The target was a peptidase C39-like domain-containing protein from Bacillaceae, possibly a single domain of it. Its binding site consisted mostly of loops bearing aromatic, aliphatic, polar and basic side chains.

Target sequence: MATYLGAENFRSVENPTAETQAAVAPKITRTEAHSVTKNIADKEVLEDFINTEEKKMIEGVPHISQLPELQRGCEVTSLTMLLQYEGIQADKMTLAKQIHKIPFRDANYVRGNPYDGFVGDIHTFSKSGYGVYHGPVANLAENYLPGKIKDITGKSIHDVYQLIENGSPVWVITNSTFAPLPESEFTVWKTNTGNVKITYREHSVLIVGYDEEFIYVNDPLASDGYKAVPRTPFEKAWVQMGSQAIGIEK

The starting design was a helical minibinder of 89 residues: NALAAFFEELNPSDGSELAYFFMYFMQELLDEEEEDEEDEDEDEDDSLSEMKKELEKLLDIYMQGGGNPQVYEAFQSILQKYMARRSRG

Computed backbone of the complex, before any changes:
């Protein structure tokens, strides 16, 4: 059996189990905690490493309401909370003024594409509008933190958790149920830059932590921060809404 | 119907759910109101305009700290008028 050391240097130091295949990654191999051997050098050390829970909470993230001033302001308000956590004196009304805007319908009655800019009116439901997706939000964020913005849209939820583990809250698009929507909740808009599938349940929140059961969000429409939502449905909703996510390089 | 299903799933004690429903419902009314204007018969538009005004007043009550059960009951009333209007189409 293994002796003292590393003879049993297990790939058991794993877990980021999600990335680890049985055969491959050096990052699974046990270099870190354990050249000790015994192994288990101590068995307790190895068992602690194997049994480390995947969870993280980022403390001290501000919670900001989008209401009353920004009735469609969830994306810029979620960005405001992210920038304020990074030490920027960001203000939701200034970001609402600065976000690139496009009309809800142009002169040819063609809808705006939320990938290109904030569609319609951000302030009031008395005028038509929708929202904005990751690109214009990341561009705005770059003005405040040049070279630090990580737009990871289209990557996996595990990349989101990696940003959280590194200390970055994560701006995302989701829907207001925090769970997958039936396809009947979507429609396709034809726009000047392509077809886009949208839902009026579109929402934006800032992810501030997670554990095995929950994702924790600062939601611009909730009264308090650190709202717990069930993790697995949220992950599916996030993918359904285009896997849109922005964090900060640490 | 997606709007009626959304209402049936609300927790009336959760103010964020009431805010989500308000936004969804108002956007449905705005979309339907724009379709009516394209058809250009102003007489057909009175009930949507009334419901939009009722929702705007309800938002003001919600923003001023009105009770969540009273807001929920008002949504139910407005939704019943909306569904009755749609079923006559």
């Amino acid at each position: 059996m293994a002796t003292y050391l590393g003879a049993e240097n297990f790939r058991s130091v794993e877990n980021p189990t999600a990335e680890t295949q049985a055969a491959v990654a050096p990052k699974i191999t046990r270099t870190e905690a354990h050249s000790v051997t015994k192994n288990i050098a101590d068995k307790e050390v190895l068992e602690d490493f194997i049994n480390t829970e995947e969870k993280k909470m980022i403390e001290g993230v501000p919670h900001i309401s989008q209401l009353p001033e920004l009735q469609r302001g969830c994306e810029v308000t979620s960005l405001t909370m992210l920038l304020q956590y990074e030490g920027i004196q960001a203000d939701k009304m200034t970001l609402a003024k600065q976000i690139h805007k496009i009309p809800f319908r142009d002169a040819n009655y063609v809808r705006g594409n939320p990938y290109d800019g904030f569609v319609g009116d951000i302030h009031t439901f008395s005028k038509s509008g929708y929202g904005v997706y990751h690109g214009p939000v990341a561009n705005l964020a770059e003005n405040y933190l040049p070279g630090k913005i990580k737009d990871i849209t289209g990557k996996s939820i595990h990349d989101v958790y990696q940003l959280i583990e590194n200390g970055s809250p994560v701006w995302v698009i989701t829907n207001s149920t925090f769970a997958p929507l039936p396809e009947s909740e979507f429609t396709v808009w034809k726009t000047n830059t392509g077809n886009v599938k949208i839902t009026y349940r579109e929402h934006s929140v800032l992810i501030v932590g997670y554990d095995e059961e929950f994702i924790y969000v600062n939601d611009p429409l909730a009264s308090d921060g650190y709202k717990a939502v069930p993790r697995t449905p949220f992950e599916k909703a996030w993918v359904q809404m285009g896997s849109q996510a922005i964090g900060i390089e640490k | 119907n997606a709007l009626a299903a959304f209402f049936e799933e609300l927790n009336p004690s959760d103010g964020s759910e009431l805010a989500y429903f308000f936004m969804y419902f108002m956007q449905e009314l705005l979309d339907e109101e724009e379709e009516d204007e394209e058809d250009e018969d102003e007489d057909e538009d009175d009930s949507l305009s009334e419901m939009k005004k009722e929702l705007e007043k309800l938002l003001d009550i919600y923003m001023q700290g009105g009770g969540n059960p009273q807001v929920y009951e008002a949504f139910q009333s407005i939704l019943q008028k909306y569904m009755a209007r749609r079923s006559r189409g």

All structures and binding effects described here were predicted by computation, not measured. Each mutant was made from, and compared with, the running best, initially the starting design. Replacements always refer to the binder.

The first mutant, A5E with Y20F, scored below the starting design and was discarded. A5, in helix 1, had made no persistent contact. Y20, in helix 2, had rested against target S176, F178, H203 and L221 and hydrogen-bonded to D219 and K227. The mutant could not be placed reliably on the target, so neither replacement could be singled out.

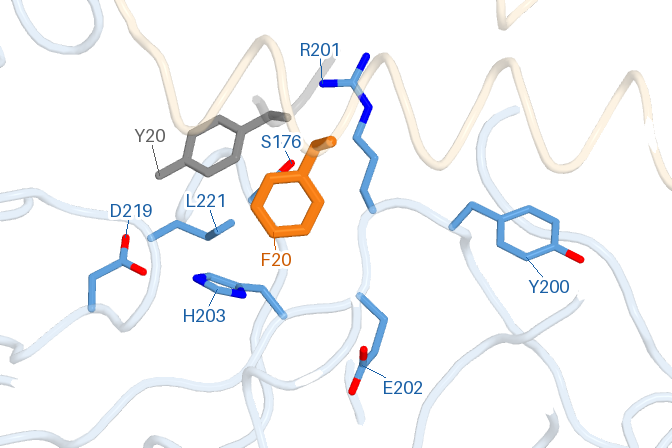
Y20F, with the old side chain in gray, the new in orange, and target residues including S176, H203, D219 and L221 in blue. These views use one predicted model apiece and draw its polar contacts as dashes; the discussion ignores those that don't recur across predictions.

Pairing A19F with Y20F was predicted to boost binding, and both were kept. A19 had only grazed target L221, whereas F19 reached L67, Q71, F125 and L221, plausibly burying more nonpolar surface. F20 lost the tyrosine's hydrogen bonds but lay against target S176, R201, H203 and L221. The binder also shifted: its M23 gained target Y200 and its Q27 gained target F104 and S128, while its Y24 and D31 lost hydrogen bonds.

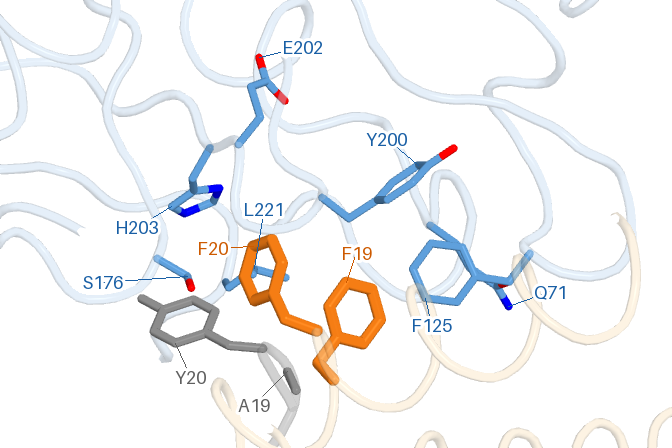
A19F and Y20F among target Q71, F125, S176, H203 and L221.

With F6A and F22M, the modelled interaction got weaker, and neither was retained. In helix 1, alanine kept little of the contact between F6 and target R201. In helix 2, methionine failed to maintain the packing of F22 against target F125. Losing either ring could have been responsible.

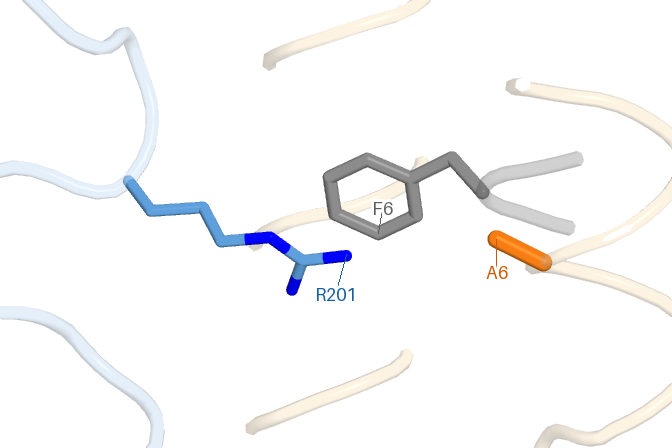
F6A beside target R201.

The mutant carrying L30A, E34R and E38D scored far below the running best. Along helix 2, L30 had contacted target S126 and K127, E34 had formed a salt bridge with target R105, and E38 had hydrogen-bonded to target Y109. Reversing a charge beside R105 and shortening the other side chains could have disrupted this stretch, although no dependable bound structure emerged to confirm it.

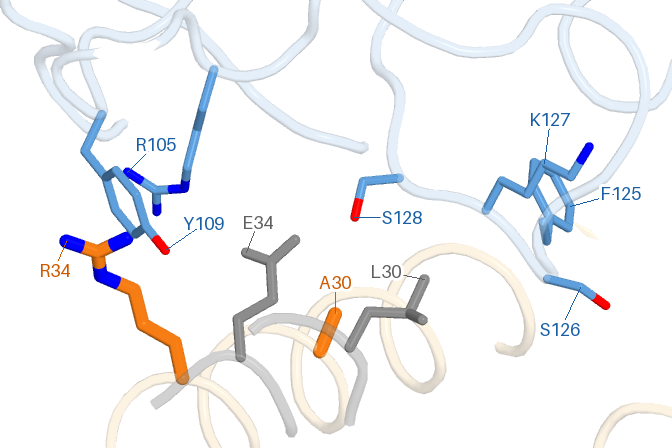
L30A and E34R near target R105, Y109, S126 and K127.

Together, M23K, L30I and D39Q made the modelled interaction stronger and were carried forward. Within helix 2, K23 kept the methionine's contact with target F125 but lost Y200, and I30 kept target K127 but lost S126. Residue 39 had no consistent partner in either form. These contacts did not explain the gain.

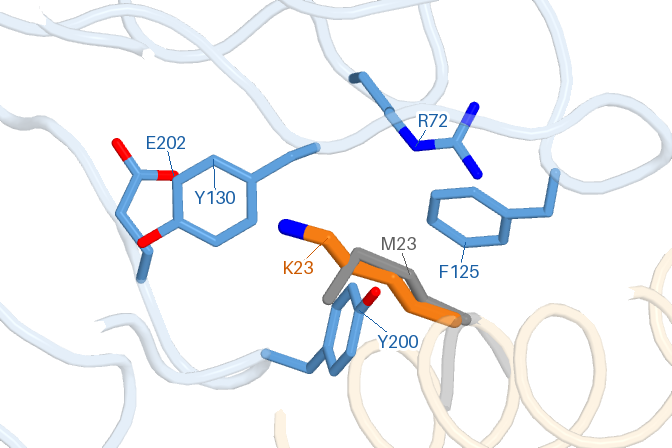
M23K with target R72, F125, Y200 and E202.

Y24S with Q27R was predicted to diminish binding greatly, leaving the running best in place. Y24 had leaned on target Y200. Q27 had fitted among target F104, S128 and Y200, hydrogen-bonding to S128 and the G129 backbone. The mutant's placement was uncertain, but serine probably offered too little packing surface, or the longer, charged arginine could not reproduce the glutamine's bonds.

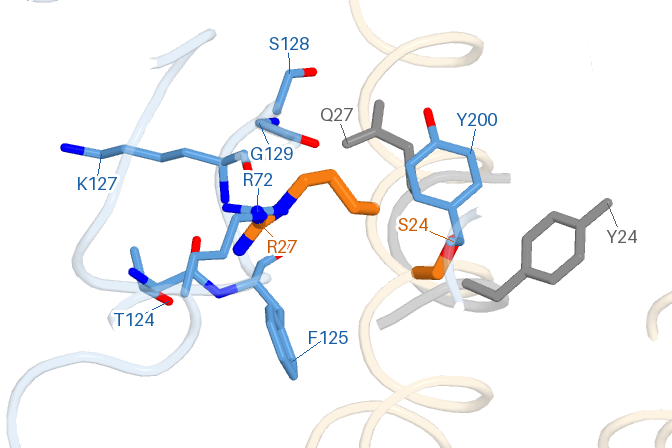
Y24S and Q27R overlaid on the earlier design's pose, near target R72, S128, G129 and Y200.

Combining F6E and I30V gave a weaker modelled interaction, and both were dropped. E6 exchanged ring packing against target R201 for a salt bridge, but sat near target E185, whose like charge may have offset the benefit. V30 touched target S126 instead of K127. Binder Q27 also gained a hydrogen bond to target R72 while losing its packing against F104 and S128, so several causes were possible.

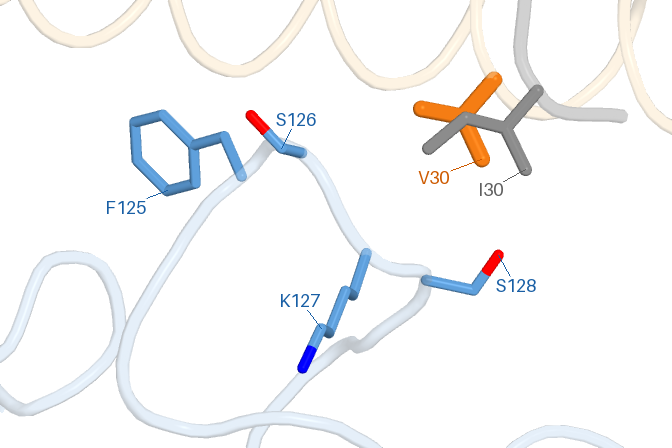
I30V beside target F125, S126, K127 and S128.

The S16T and S77P mutant scored above the running best and took its place. In helix 2, T16 lightly brushed target S176 and L221, where serine had made no lasting contact. Position 77, in helix 4, did not engage the target before or after. The added methyl group may have helped, but such light contact left the gain largely unexplained.

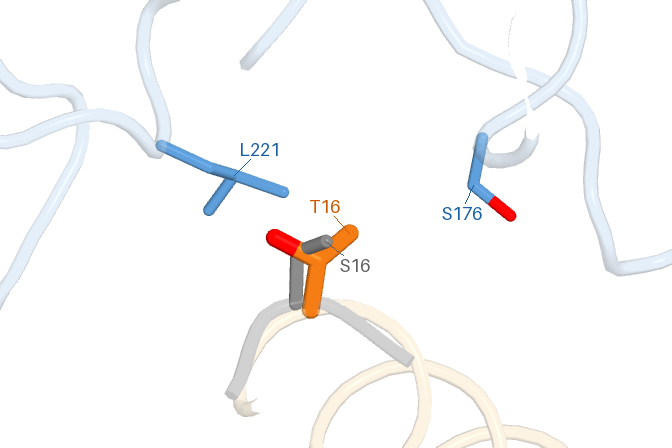
S16T near target S176 and L221.

S13D with L58I left predicted binding about the same, and the pair was not adopted. Neither position 13, in a loop, nor position 58, in helix 3, had a stable target partner with either side chain, consistent with the lack of effect.

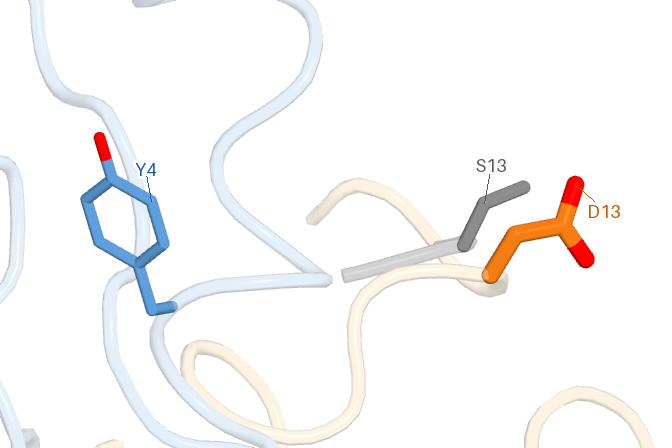
S13D shown with target Y4.

F20Y and Y62F together scored level with the running best, which was retained. The restored Y20 kept the packing against target S176, R201 and L221, added Y200, and hydrogen-bonded to H203 and the E202 backbone. Binder position 62, in helix 3, stayed out of the interface. The new bonds may only have repaid the cost of stripping water from the hydroxyl.

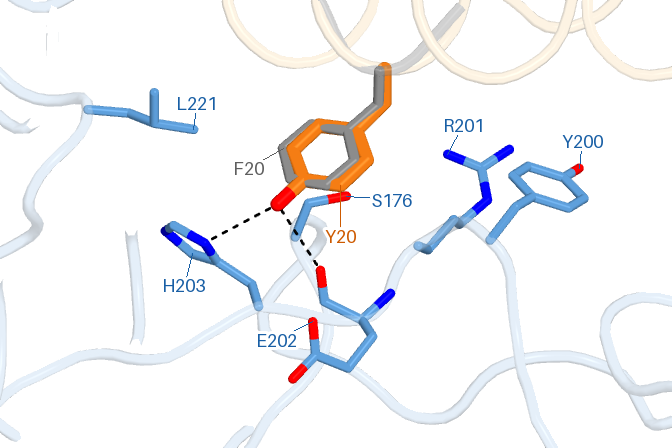
F20Y among target S176, Y200, R201, E202, H203 and L221.

Introducing F6Y and D36A was predicted to boost binding, giving a new running best. Y6 preserved the ring contact with target R201, a pairing suited to arginine's flat, cationic group. Binder position 36 had no regular partner before or after, while binder K23 gained a hydrogen bond to the backbone of target Y200. That bond may have contributed, but neither replacement was tested alone.

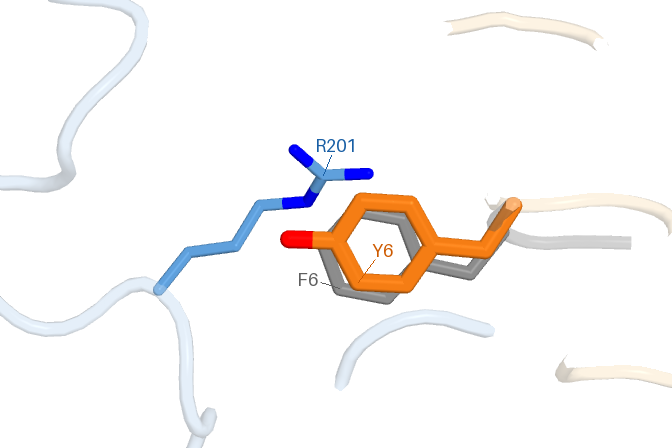
F6Y next to target R201.

The modelled interaction got weaker with Y24L and L59I, which were set aside. Like the tyrosine, L24 lay against target Y200, and position 59, in helix 3, still only skimmed target Q71 and F125. Elsewhere, binder F22 lost target F125 and binder M63 gained target Q71, suggesting an indirect effect through repacking.

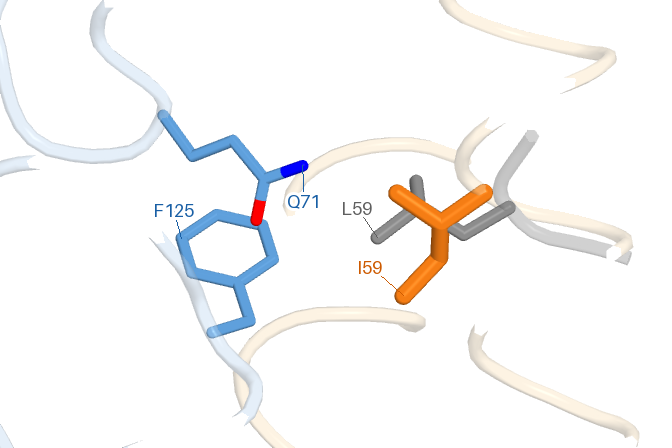
L59I near target Q71 and F125.

M63L with A74L made no appreciable difference to predicted binding and was not taken forward. M63, in helix 3, had spanned target L67 and P68, whereas leucine reached only L67. Position 74, in helix 4, remained unengaged. Nonpolar contact with L67 may have been sufficient here.

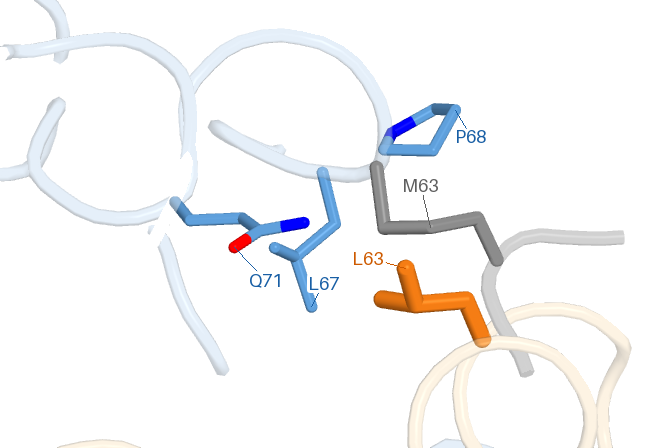
M63L beside target L67, P68 and Q71.

K23L combined with Q27T scored far below the running best. L23 still contacted target F125, but its side chain could not donate the lysine's hydrogen bond to the Y200 backbone. The shorter T27 met target Y200, giving up F104 and the hydrogen bond to S128. Losing these polar anchors was a likely cause, and a new salt bridge from binder D31 to target R111 did not compensate.

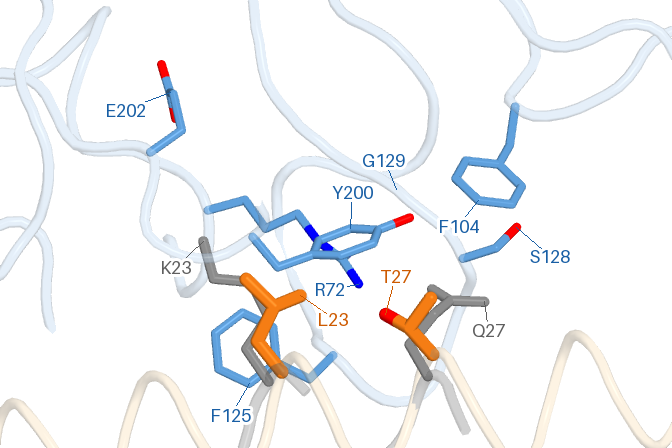
K23L and Q27T among target F104, F125, S128 and Y200.

With Y6H and D31N, the modelled interaction was essentially unchanged, and the running best stood. H6 made only glancing contact with target E185 and R201, and N31, in helix 2, lost the aspartate's salt bridge to target R105. Why these losses were tolerated was unclear, though binder E34 may have sufficed as a partner for R105.

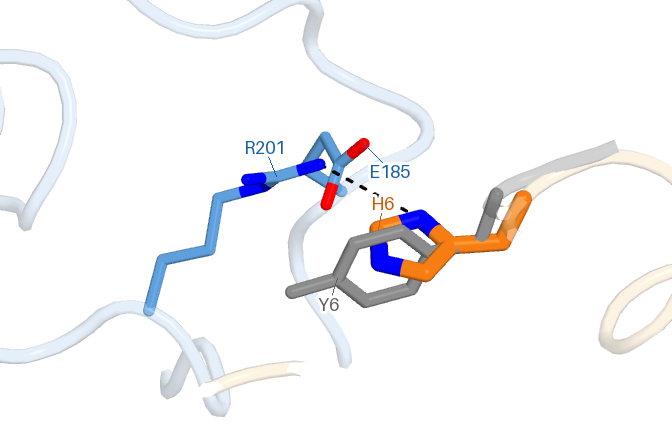
Y6H with target E185 and R201.

The A2K, Y24L and E35R mutant scored about the same as the running best and was not kept. K2, in helix 1, just reached target S184, L24 retained contact with target Y200, and position 35, in helix 2, remained without a partner. Tolerance of Y24L here pointed toward L59I in the earlier decline, although the accompanying replacements could have masked a cost.

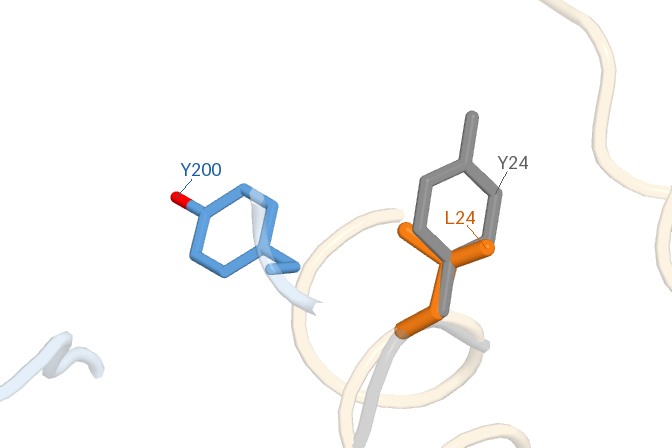
Y24L beside target Y200.

The best design overall was the one obtained with F6Y and D36A, which also carried S16T, A19F, Y20F, M23K, L30I, D39Q and S77P. It scored far above the starting design, and its interface was predicted with confidence.

Its sequence was: NALAAYFEELNPSDGTELFFFFKYFMQELIDEEEEAEEQEDEDEDDSLSEMKKELEKLLDIYMQGGGNPQVYEAFQPILQKYMARRSRG

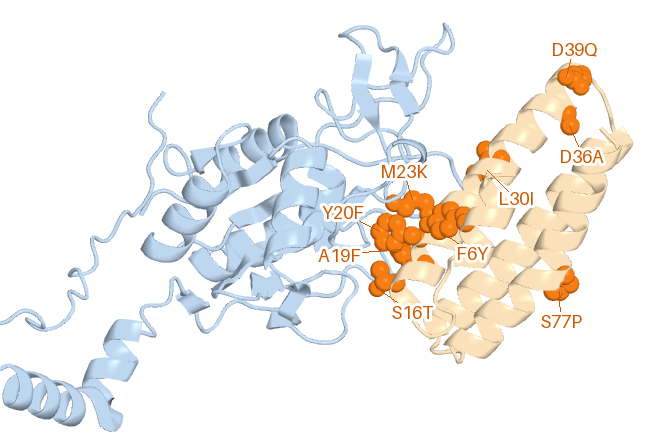
The whole final complex, with the target in pale blue, the binder in pale orange and side chains differing from the start as orange spheres.

Overall, the predictions favored an interface carried by binder helix 2. Its nonpolar center comprised F19, F22 and M26 around target F125, with phenylalanine or tyrosine at position 20 against target S176 and L221. Beside these, the favored side chains were hydrogen-bonding ones: K23 for the target Y200 backbone and Q27 for target S128. Tyrosine or possibly leucine at 24 covered target Y200, isoleucine or leucine at 30 met target K127, and acidic E34 paired with target R105. Support came from an aromatic residue at 6 against target R201, polar K52 and E56 at target S126, and methionine or leucine at 63 against target L67.

Because replacements were always combined, individual effects remained inferences. The predictions argued most strongly against replacing Q27 along with K23 or Y24, and against reversing the charge of E34 while shortening nearby side chains. They also disfavored mutants that gave up the ring at position 6.